# Nanobody mutations against ethanolamine-phosphate cytidylyltransferase

Target, ethanolamine-phosphate cytidylyltransferase: MKTGITFSPFNHLHAGYVKMLEEAKKQCDYLIVGLQTNPHTDQNYKGLASQSLVERYIQLKACKYVDEIVPYITEQDLEDIMRSYQIDVRIIGEEYKGKDFTAKGYCLEKGIDIYYNKTKYTTKN

Starting nanobody (numbered sequentially, not by an antibody scheme): QLQLVESGGGLVQAGGSMRLSCAASRNIDNFLAGWHRQAPGKQRELVAKILLELTLYADSVKGRFTISRDNTKNTVYLQMNSLKVEDTAVYYCAAVDVTTGERYWGQGTQVTVSS

This is the structural model for those sequences.
């Protein structure tokens, strides 16, 4: 069984998020979603998700591509999750290609594949 | 400003059960609360977390350990069943404020599982 993981606030689970989760699920047999509860606390981001944690959880639980949902708040929480599960593929948006991101070094150290999610979606078009 | 005090640790035989308690000095409903553990010579690792109805378990304890909370007592519990020698560690309660991201730790309680 190949386990994949992806992390996001998943605020307002619109079609773009669903397509991104569909692409993520194609990379694994079991998809864990890390649900950020306060998405920028460690990075001093001032914005908060407009939906409550419960609302976002309900939306994600209804998505057929999502097998498990786990909460996190900080970058350290994200790192703890990566170390606590047997992860085969980390899925992250392609905008991070060539950039650093939380737990990238751990993925490289443990041989966890990094898949750069290619699904393009914009609400401006 | 938040104190966390663990209790319930001790010596137990493999296959046995033990319940850890973490008493908080004030209400922690809006905290991501949980347990970590550190065995000698190893890095501290996540065991379980709880926030509202959401729970998370490390793969090594899934199916054997259960995290729960009693909001009327500001207490988080870790029920540990089918204990293995590999579960021997100091267990730390942790809580992270959802709003600020500030993390608080208890002082730890020793769990020793004998074969």
């Amino acid at each position: 069984m190949k386990t994949g993981i992806t992390f996001s606030p998943f605020n307002h689970l619109h079609a773009g998020y669903v397509k991104m989760l569909e692409e993520a699920k194609k990379q694994c047999d079991y998809l864990i979603v890390g649900l950020q509860t306060n998405p920028h606390t460690d990075q001093n981001y001032k914005g908060l998700a407009s939906q409550s944690l419960v609302e976002r959880y309900i939306q994600l639980k209804a998505c057929k591509y999502v097998d498990e949902i786990v909460p996190y708040i900080t970058e350290q929480d994200l790192e703890d999750i990566m170390r606590s599960y047997q992860i085969d593929v980390r899925i992250i948006g392609e905008e991070y290609k060539g950039k650093d991101f939380t737990a990238k070094g751990y993925c490289l150290e443990k041989g966890i594949d990094i898949y750069y999610n290619k699904t393009k979606y914009t609400t401006k078009n | 400003q938040l104190q966390l005090v663990e209790s319930g640790g001790g010596l137990v035989q493999a296959g046995g059960s033990m319940r850890l308690s973490c008493a908080a000095s004030r209400n922690i409903d809006n905290f991501l609360a949980g347990w970590h553990r550190q065995a000698p010579g190893k890095q501290r690792e996540l065991v379980a977390k709880i926030l509202l109805e959401l729970t998370l378990y490390a793969d090594s304890v899934k199916g054997r350990f259960t995290i729960s909370r009693d909001n009327t007592k500001n207490t988080v519990y870790l029920q540990m069943n089918s204990l293995k020698v590999e579960d021997t560690a100091v267990y730390y309660c942790a809580a992270v404020d959802v709003t600020t991201g500030e993390r608080y730790w208890g002082q730890g309680t020793q769990v020793t599982v004998s074969s």

All structures and outcomes here came from computed predictions, not measurements.

## CDR1 and CDR2 side chains

The first step was L32F in CDR1, where Leu32 lay against target Pro71, Tyr72 and Ile73. The prediction was that, if L32F went ahead, the starting nanobody would remain the better binder, so the mutation was dropped. The variant could not be placed reliably on the target. The ring may have been too bulky, but there were no dependable contacts to confirm this.

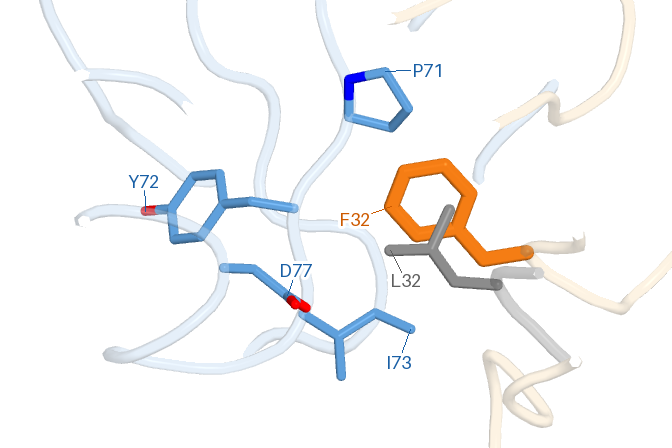
L32F, with the old side chain in gray, the new one in orange, and target Pro71, Tyr72, Ile73 and Asp77 in blue. Dashes in these pictures mark polar contacts in a single prediction; a bond that most other predictions lack is treated as absent in the text.

Next came E53F in CDR2, where Glu53 had no consistent contact with the target. The model suggested that E53F left affinity much higher than before, and the variant became the working design. Phe53 rested against target Val54 and Tyr57. The gain probably came from covering these side chains with a nonpolar group, a job poorly suited to a charged glutamate that prefers to stay in water.

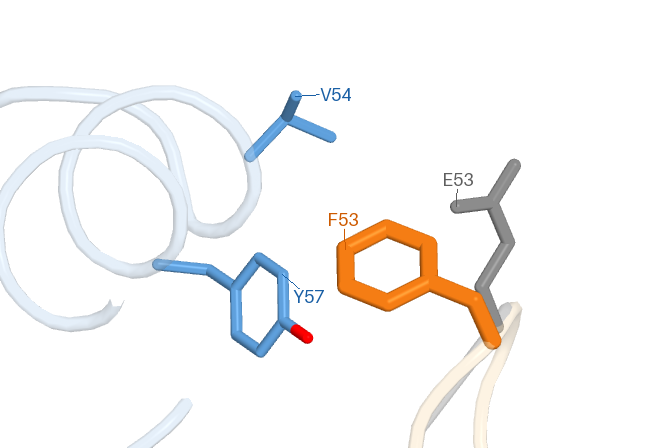
E53F beside target Val54 and Tyr57.

L56F enlarged a CDR2 leucine that sat among target Val70, Pro71, Ile81 and Tyr85. Set against the working design, the variant was predicted to bind more weakly and was not kept. Phe56 retained target Val70 and Tyr85 and reached Ser84, but lost Pro71 and Ile81. Binder Lys49 also traded its salt bridge to target Asp77 for a hydrogen bond to the Pro71 backbone. A flat ring seemed to fit this patch less well than a branched aliphatic chain.

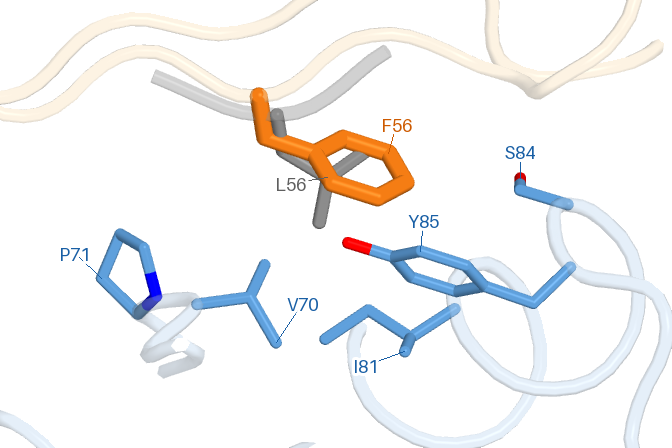
L56F among target Val70, Pro71, Ile81, Ser84 and Tyr85.

L51V/L52I changed neighboring CDR2 residues: Leu51 contacted target Thr37 and Leu53, while Leu52 only grazed target Leu53. The thing to know about this pair was that it weakened the modelled interaction, so both leucines stayed. Val51 met target Leu53 and Pro71 but not Thr37, and Ile52 merely brushed target Leu53 and Val54. Both replacements branch closer to the backbone, which may have altered the loop's fit, though their effects could not be separated.

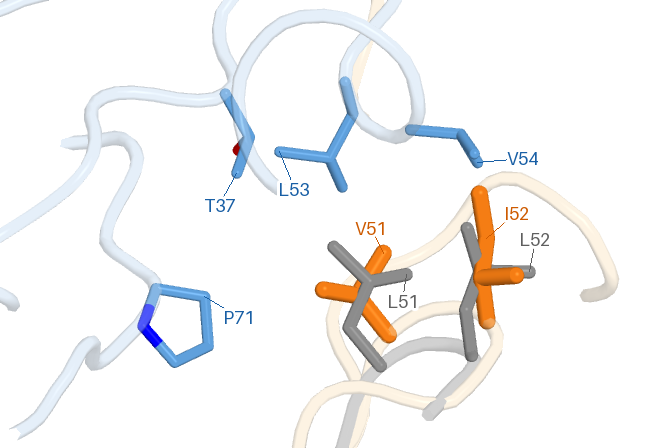
L51V/L52I with target Thr37, Leu53, Val54 and Pro71.

In L54E/L56V, also in CDR2, the outgoing Leu54 touched target Leu53, Tyr57 and Pro71, and Leu56 touched target Val70, Pro71, Ile81 and Tyr85. As far as predicted binding went, the pair was highly detrimental and was discarded. No reliable binding arrangement emerged. Putting a charge into a hydrophobic patch while shortening a nearby side chain was a plausible cause, but neither mutation was tested alone.

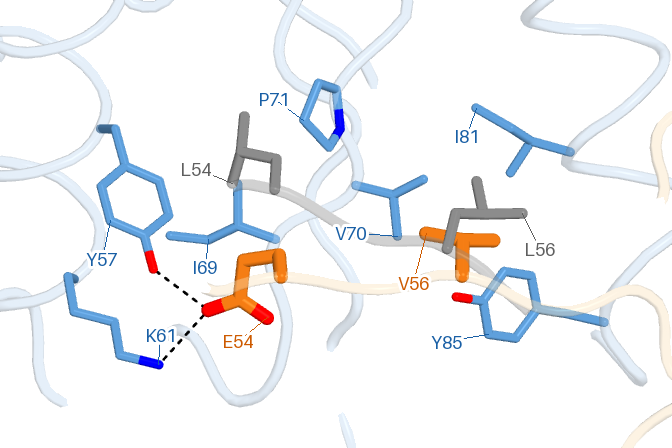
L54E/L56V near target Tyr57, Val70, Pro71, Ile81 and Tyr85.

L32T/L51I spanned both loops, replacing Leu32, on target Pro71, Tyr72 and Ile73, and Leu51, on target Thr37 and Leu53. If these mutations went ahead, the working design was expected to be the better binder by far, so it stood. The nanobody shifted on the target, leaving Thr32 just grazing target Ile73 and Ile51 against target Pro71 and Asp77. Binder Phe53 lost target Val54, and binder Leu54 lost target Leu53 and Tyr57, as CDR2 gained contacts around target Val70 and Pro71. The smaller, polar threonine may have failed to hold the original position, although this step did not isolate it.

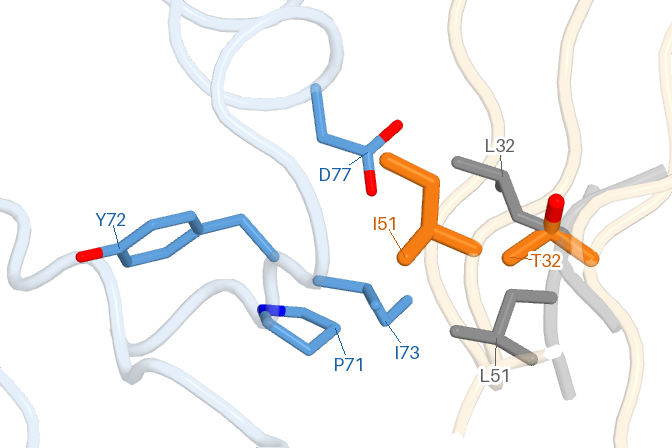
L32T/L51I, with the old binder laid onto the new pose, beside target Pro71, Tyr72, Ile73 and Asp77.

## CDR3 and the surface around target Ile73

F53I/V96F altered Phe53, which lay on target Val54 and Tyr57, and Val96 in CDR3, which lay on target Ile73. The model put affinity far lower than before, and the pair was rejected. The complex was too uncertain for contacts to be read. A large ring at position 96 might have crowded the surface around target Ile73, but this step alone could not assign blame.

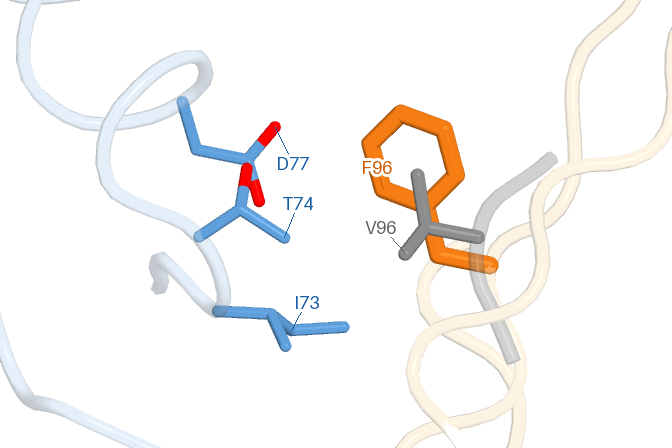
V96F near target Ile73, Thr74 and Asp77.

V96T/R103H lay wholly in CDR3, where Val96 touched target Ile73 and Arg103 formed a salt bridge with target Asp77. Compared with the working design, the variant was predicted to bind more tightly, and it took over that role. Thr96 kept the Ile73 contact, while His103 settled against target Thr74 and hydrogen-bonded to it. Framework Lys62 also gained contact with target Tyr85. The histidine's close fit may have outweighed the lost salt bridge, though threonine, similar to valine in shape but more polar, could also have contributed.

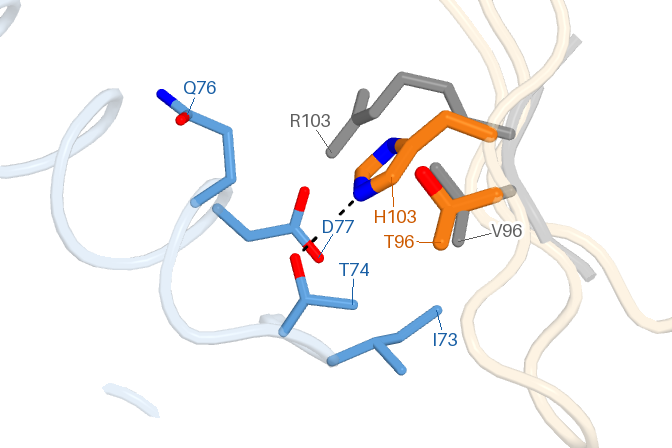
V96T/R103H with target Ile73, Thr74, Gln76 and Asp77.

## The binder leucines around target Pro71

L32P/L54Y replaced Leu32, then on target Pro71 and Ile73, and Leu54, on target Leu53, Tyr57 and Pro71. The main finding was a greatly weakened interaction in the model, and neither mutation was kept. No trustworthy placement was found, so contacts offered no explanation. Proline could have distorted the CDR1 backbone, and tyrosine could have been too large for its site.

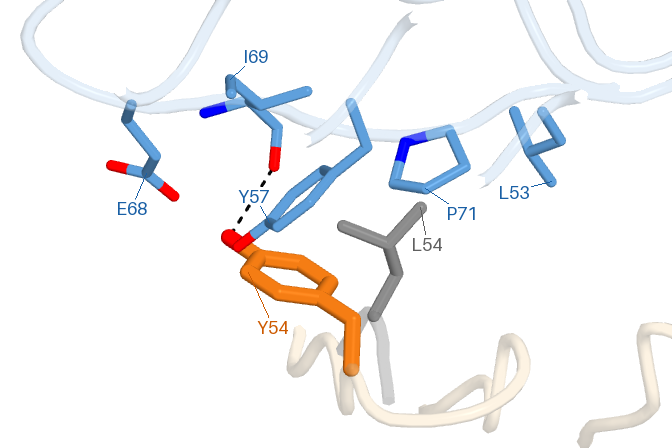
L54Y from the L32P/L54Y pair, near target Leu53, Tyr57, Glu68, Ile69 and Pro71.

The following step made L54Y alone, again replacing the leucine that bridged target Leu53, Tyr57 and Pro71. For predicted binding, it was strongly detrimental, and Leu54 stayed. Tyr54 lay against target Val70 and Pro71, having lost Leu53 and Tyr57. Elsewhere, binder Lys49 gained a salt bridge to target Asp80, but framework His36 lost its hydrogen bond to that residue, and binder Leu46 and Leu51 lost target Ser84 and Thr37, respectively. The long aromatic side chain apparently could not occupy the leucine's space, and the disturbance spread across the interface.

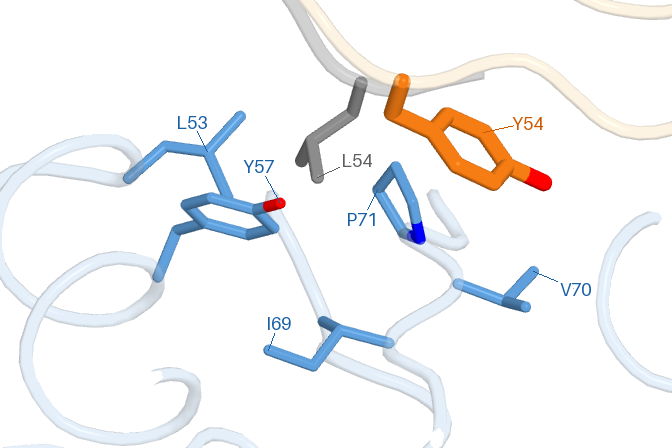
L54Y with target Leu53, Tyr57, Ile69, Val70 and Pro71.

L51I/L56I exchanged two leucines for their isomer. Leu51 had touched target Thr37 and Leu53, and Leu56 target Val70, Ile81 and Tyr85. If the pair went ahead, the working design was expected to be roughly matched as a binder, so it was left unchanged. Ile51 moved onto target Pro71, while Ile56 kept its predecessor's partners and added Pro71. The backbone of binder Val98 gained a hydrogen bond to target Asn38, and binder His36 lost its bond to target Asp80. With size and hydrophobicity preserved, these exchanges probably balanced out.

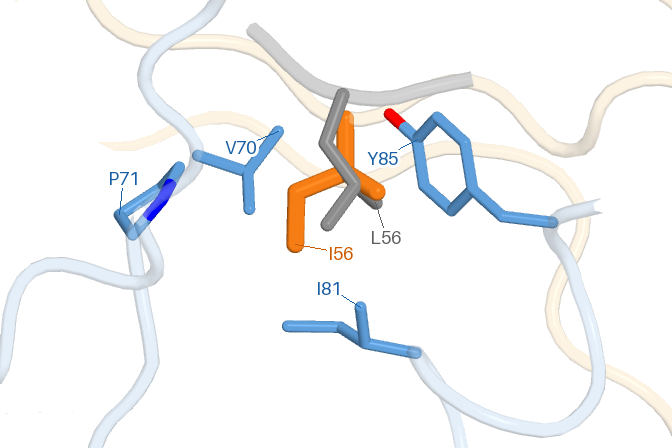
L56I among target Val70, Pro71, Ile81 and Tyr85.

## Contacts across the three CDRs

F53I/V98A trimmed Phe53, on target Val54 and Tyr57, and Val98 in CDR3, on target Ile73. The model suggested that affinity ended up higher than before, and both mutations entered the working design. Ile53 and Ala98 kept the same partners, while binder His36 went from hydrogen bonding with target Asp80 to simply resting against it. These contacts did not explain the gain or show which mutation produced it. The result did point to V96F as the likelier problem in F53I/V96F.

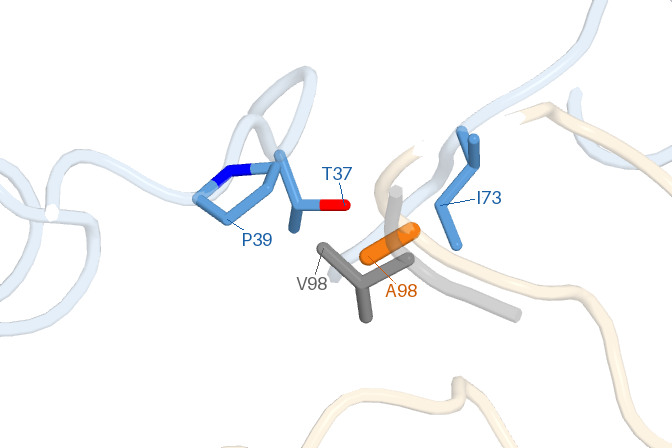
V98A near target Thr37, Pro39 and Ile73.

Y57L/T96I changed the binder's own Tyr57 in CDR2, whose backbone hydrogen-bonded to target Tyr85, and Thr96, which touched target Ile73. Next to the working design, this variant was computed to bind more weakly and was set aside. Leu57 only skimmed target Tyr85, without the hydrogen bond, and Ile96 stayed on Ile73. Some contacts appeared, including a salt bridge from binder Lys49 to target Asp77, but framework His36 lost target Asp80 and Leu46 lost target Ile81 and Ser84. Loosening along this edge may have cost more than the new contacts returned.

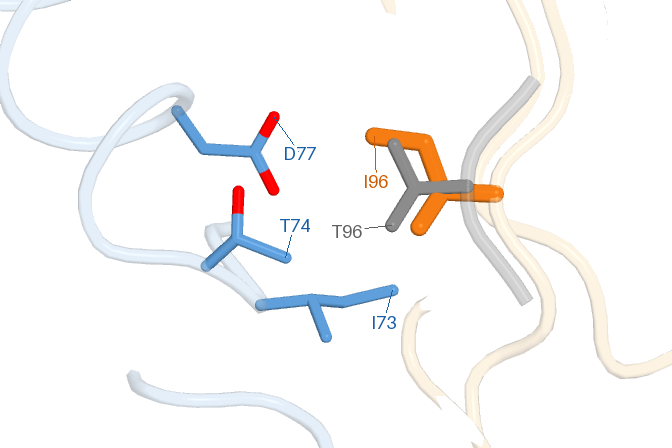
T96I beside target Ile73, Thr74 and Asp77.

L32V/T99K replaced Leu32, on target Pro71 and Ile73, and Thr99 in CDR3, which lightly touched target Pro39. What mattered about this pair was that it sharply weakened the predicted interaction, so it was dropped. Val32 held target Ile73 but lost Pro71, and Lys99 made only glancing contact with target Asn38. Among other changes, binder His103 lost its hydrogen bond to target Thr74. As with threonine, a shorter residue at position 32 seemed unable to span the site, though the added charge could have shared the blame.

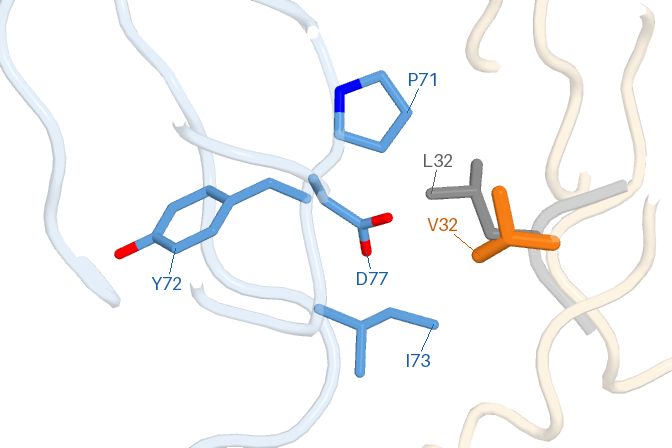
L32V with target Pro71, Tyr72, Ile73 and Asp77.

A33T changed a CDR1 alanine that had no stable contact with the target. In terms of predicted binding, the mutation was about neutral and was not carried forward. Thr33 made no lasting contact either, which probably explained why a modest increase in size and polarity mattered so little.

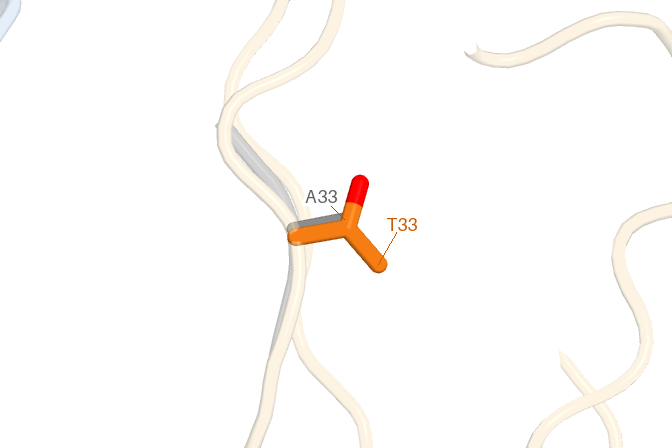
A33T, with no target residue close enough to be drawn.

L51I/T96N replaced Leu51, on target Thr37 and Leu53, and Thr96, on target Ile73. Going ahead with it was predicted to give about an equal binder, so the working design stood. Ile51 touched target Leu53 and Pro71, while Asn96 kept Ile73 and added a hydrogen bond to target Asp77. Meanwhile, binder His103 lost its hold on target Thr74, and His36 its contact with target Asp80. The new bond may simply have offset those losses.

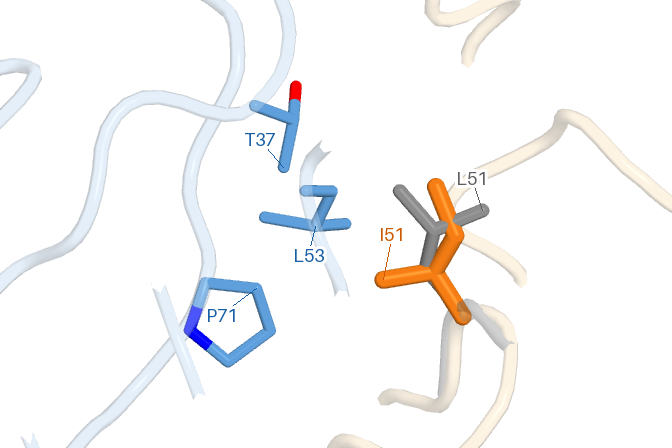
L51I beside target Thr37, Leu53 and Pro71.

## The whole interface

The best design overall carried E53I/V96T/V98A/R103H. It was predicted to bind far better than the starting nanobody, and its interface was modelled with confidence.

Final nanobody: QLQLVESGGGLVQAGGSMRLSCAASRNIDNFLAGWHRQAPGKQRELVAKILLILTLYADSVKGRFTISRDNTKNTVYLQMNSLKVEDTAVYYCAATDATTGEHYWGQGTQVTVSS

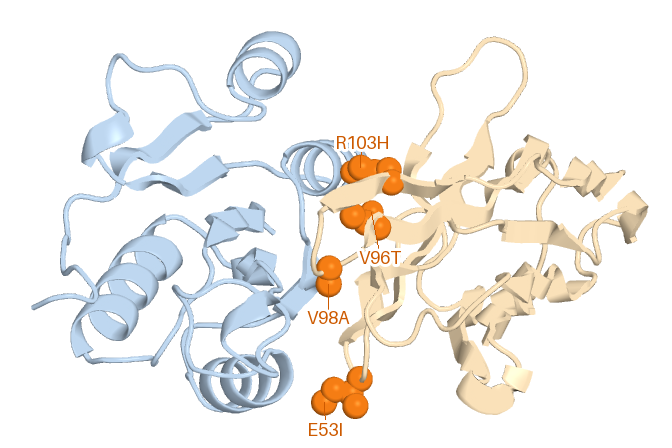
The final complex, with the target in pale blue, the binder in pale orange and the side chains that differ from the start as orange spheres.

The predictions favored a largely hydrophobic binding surface with closely matched side-chain sizes. Binder Leu32 covered target Pro71 and Ile73, and binder Leu54 bridged target Leu53, Tyr57 and Pro71. Every variant that changed either fared worse, although several carried a second mutation. Position 53 did best with a nonpolar residue, isoleucine or phenylalanine, against target Val54 and Tyr57. Positions 51 and 56 suited leucine and tolerated isoleucine.

In CDR3, the favored combination was compact Thr96 and Ala98 against target Ile73, with His103 hydrogen-bonded to target Thr74, though each arrived as part of a pair. Retained contacts completed the interface: binder Tyr57 and Asp59 hydrogen-bonded along target Ser84 to Gln86, Lys62 formed a salt bridge with target Glu68, and His36 and Leu46 rested on target Asp80. A salt bridge to target Asp77 appeared dispensable.

The predictions argued most clearly against aromatic replacements at binder positions 32, 54 and 56. Paired mutations also cautioned, less directly, against a shorter residue at 32, a negative charge at 54 and a bulky ring at 96.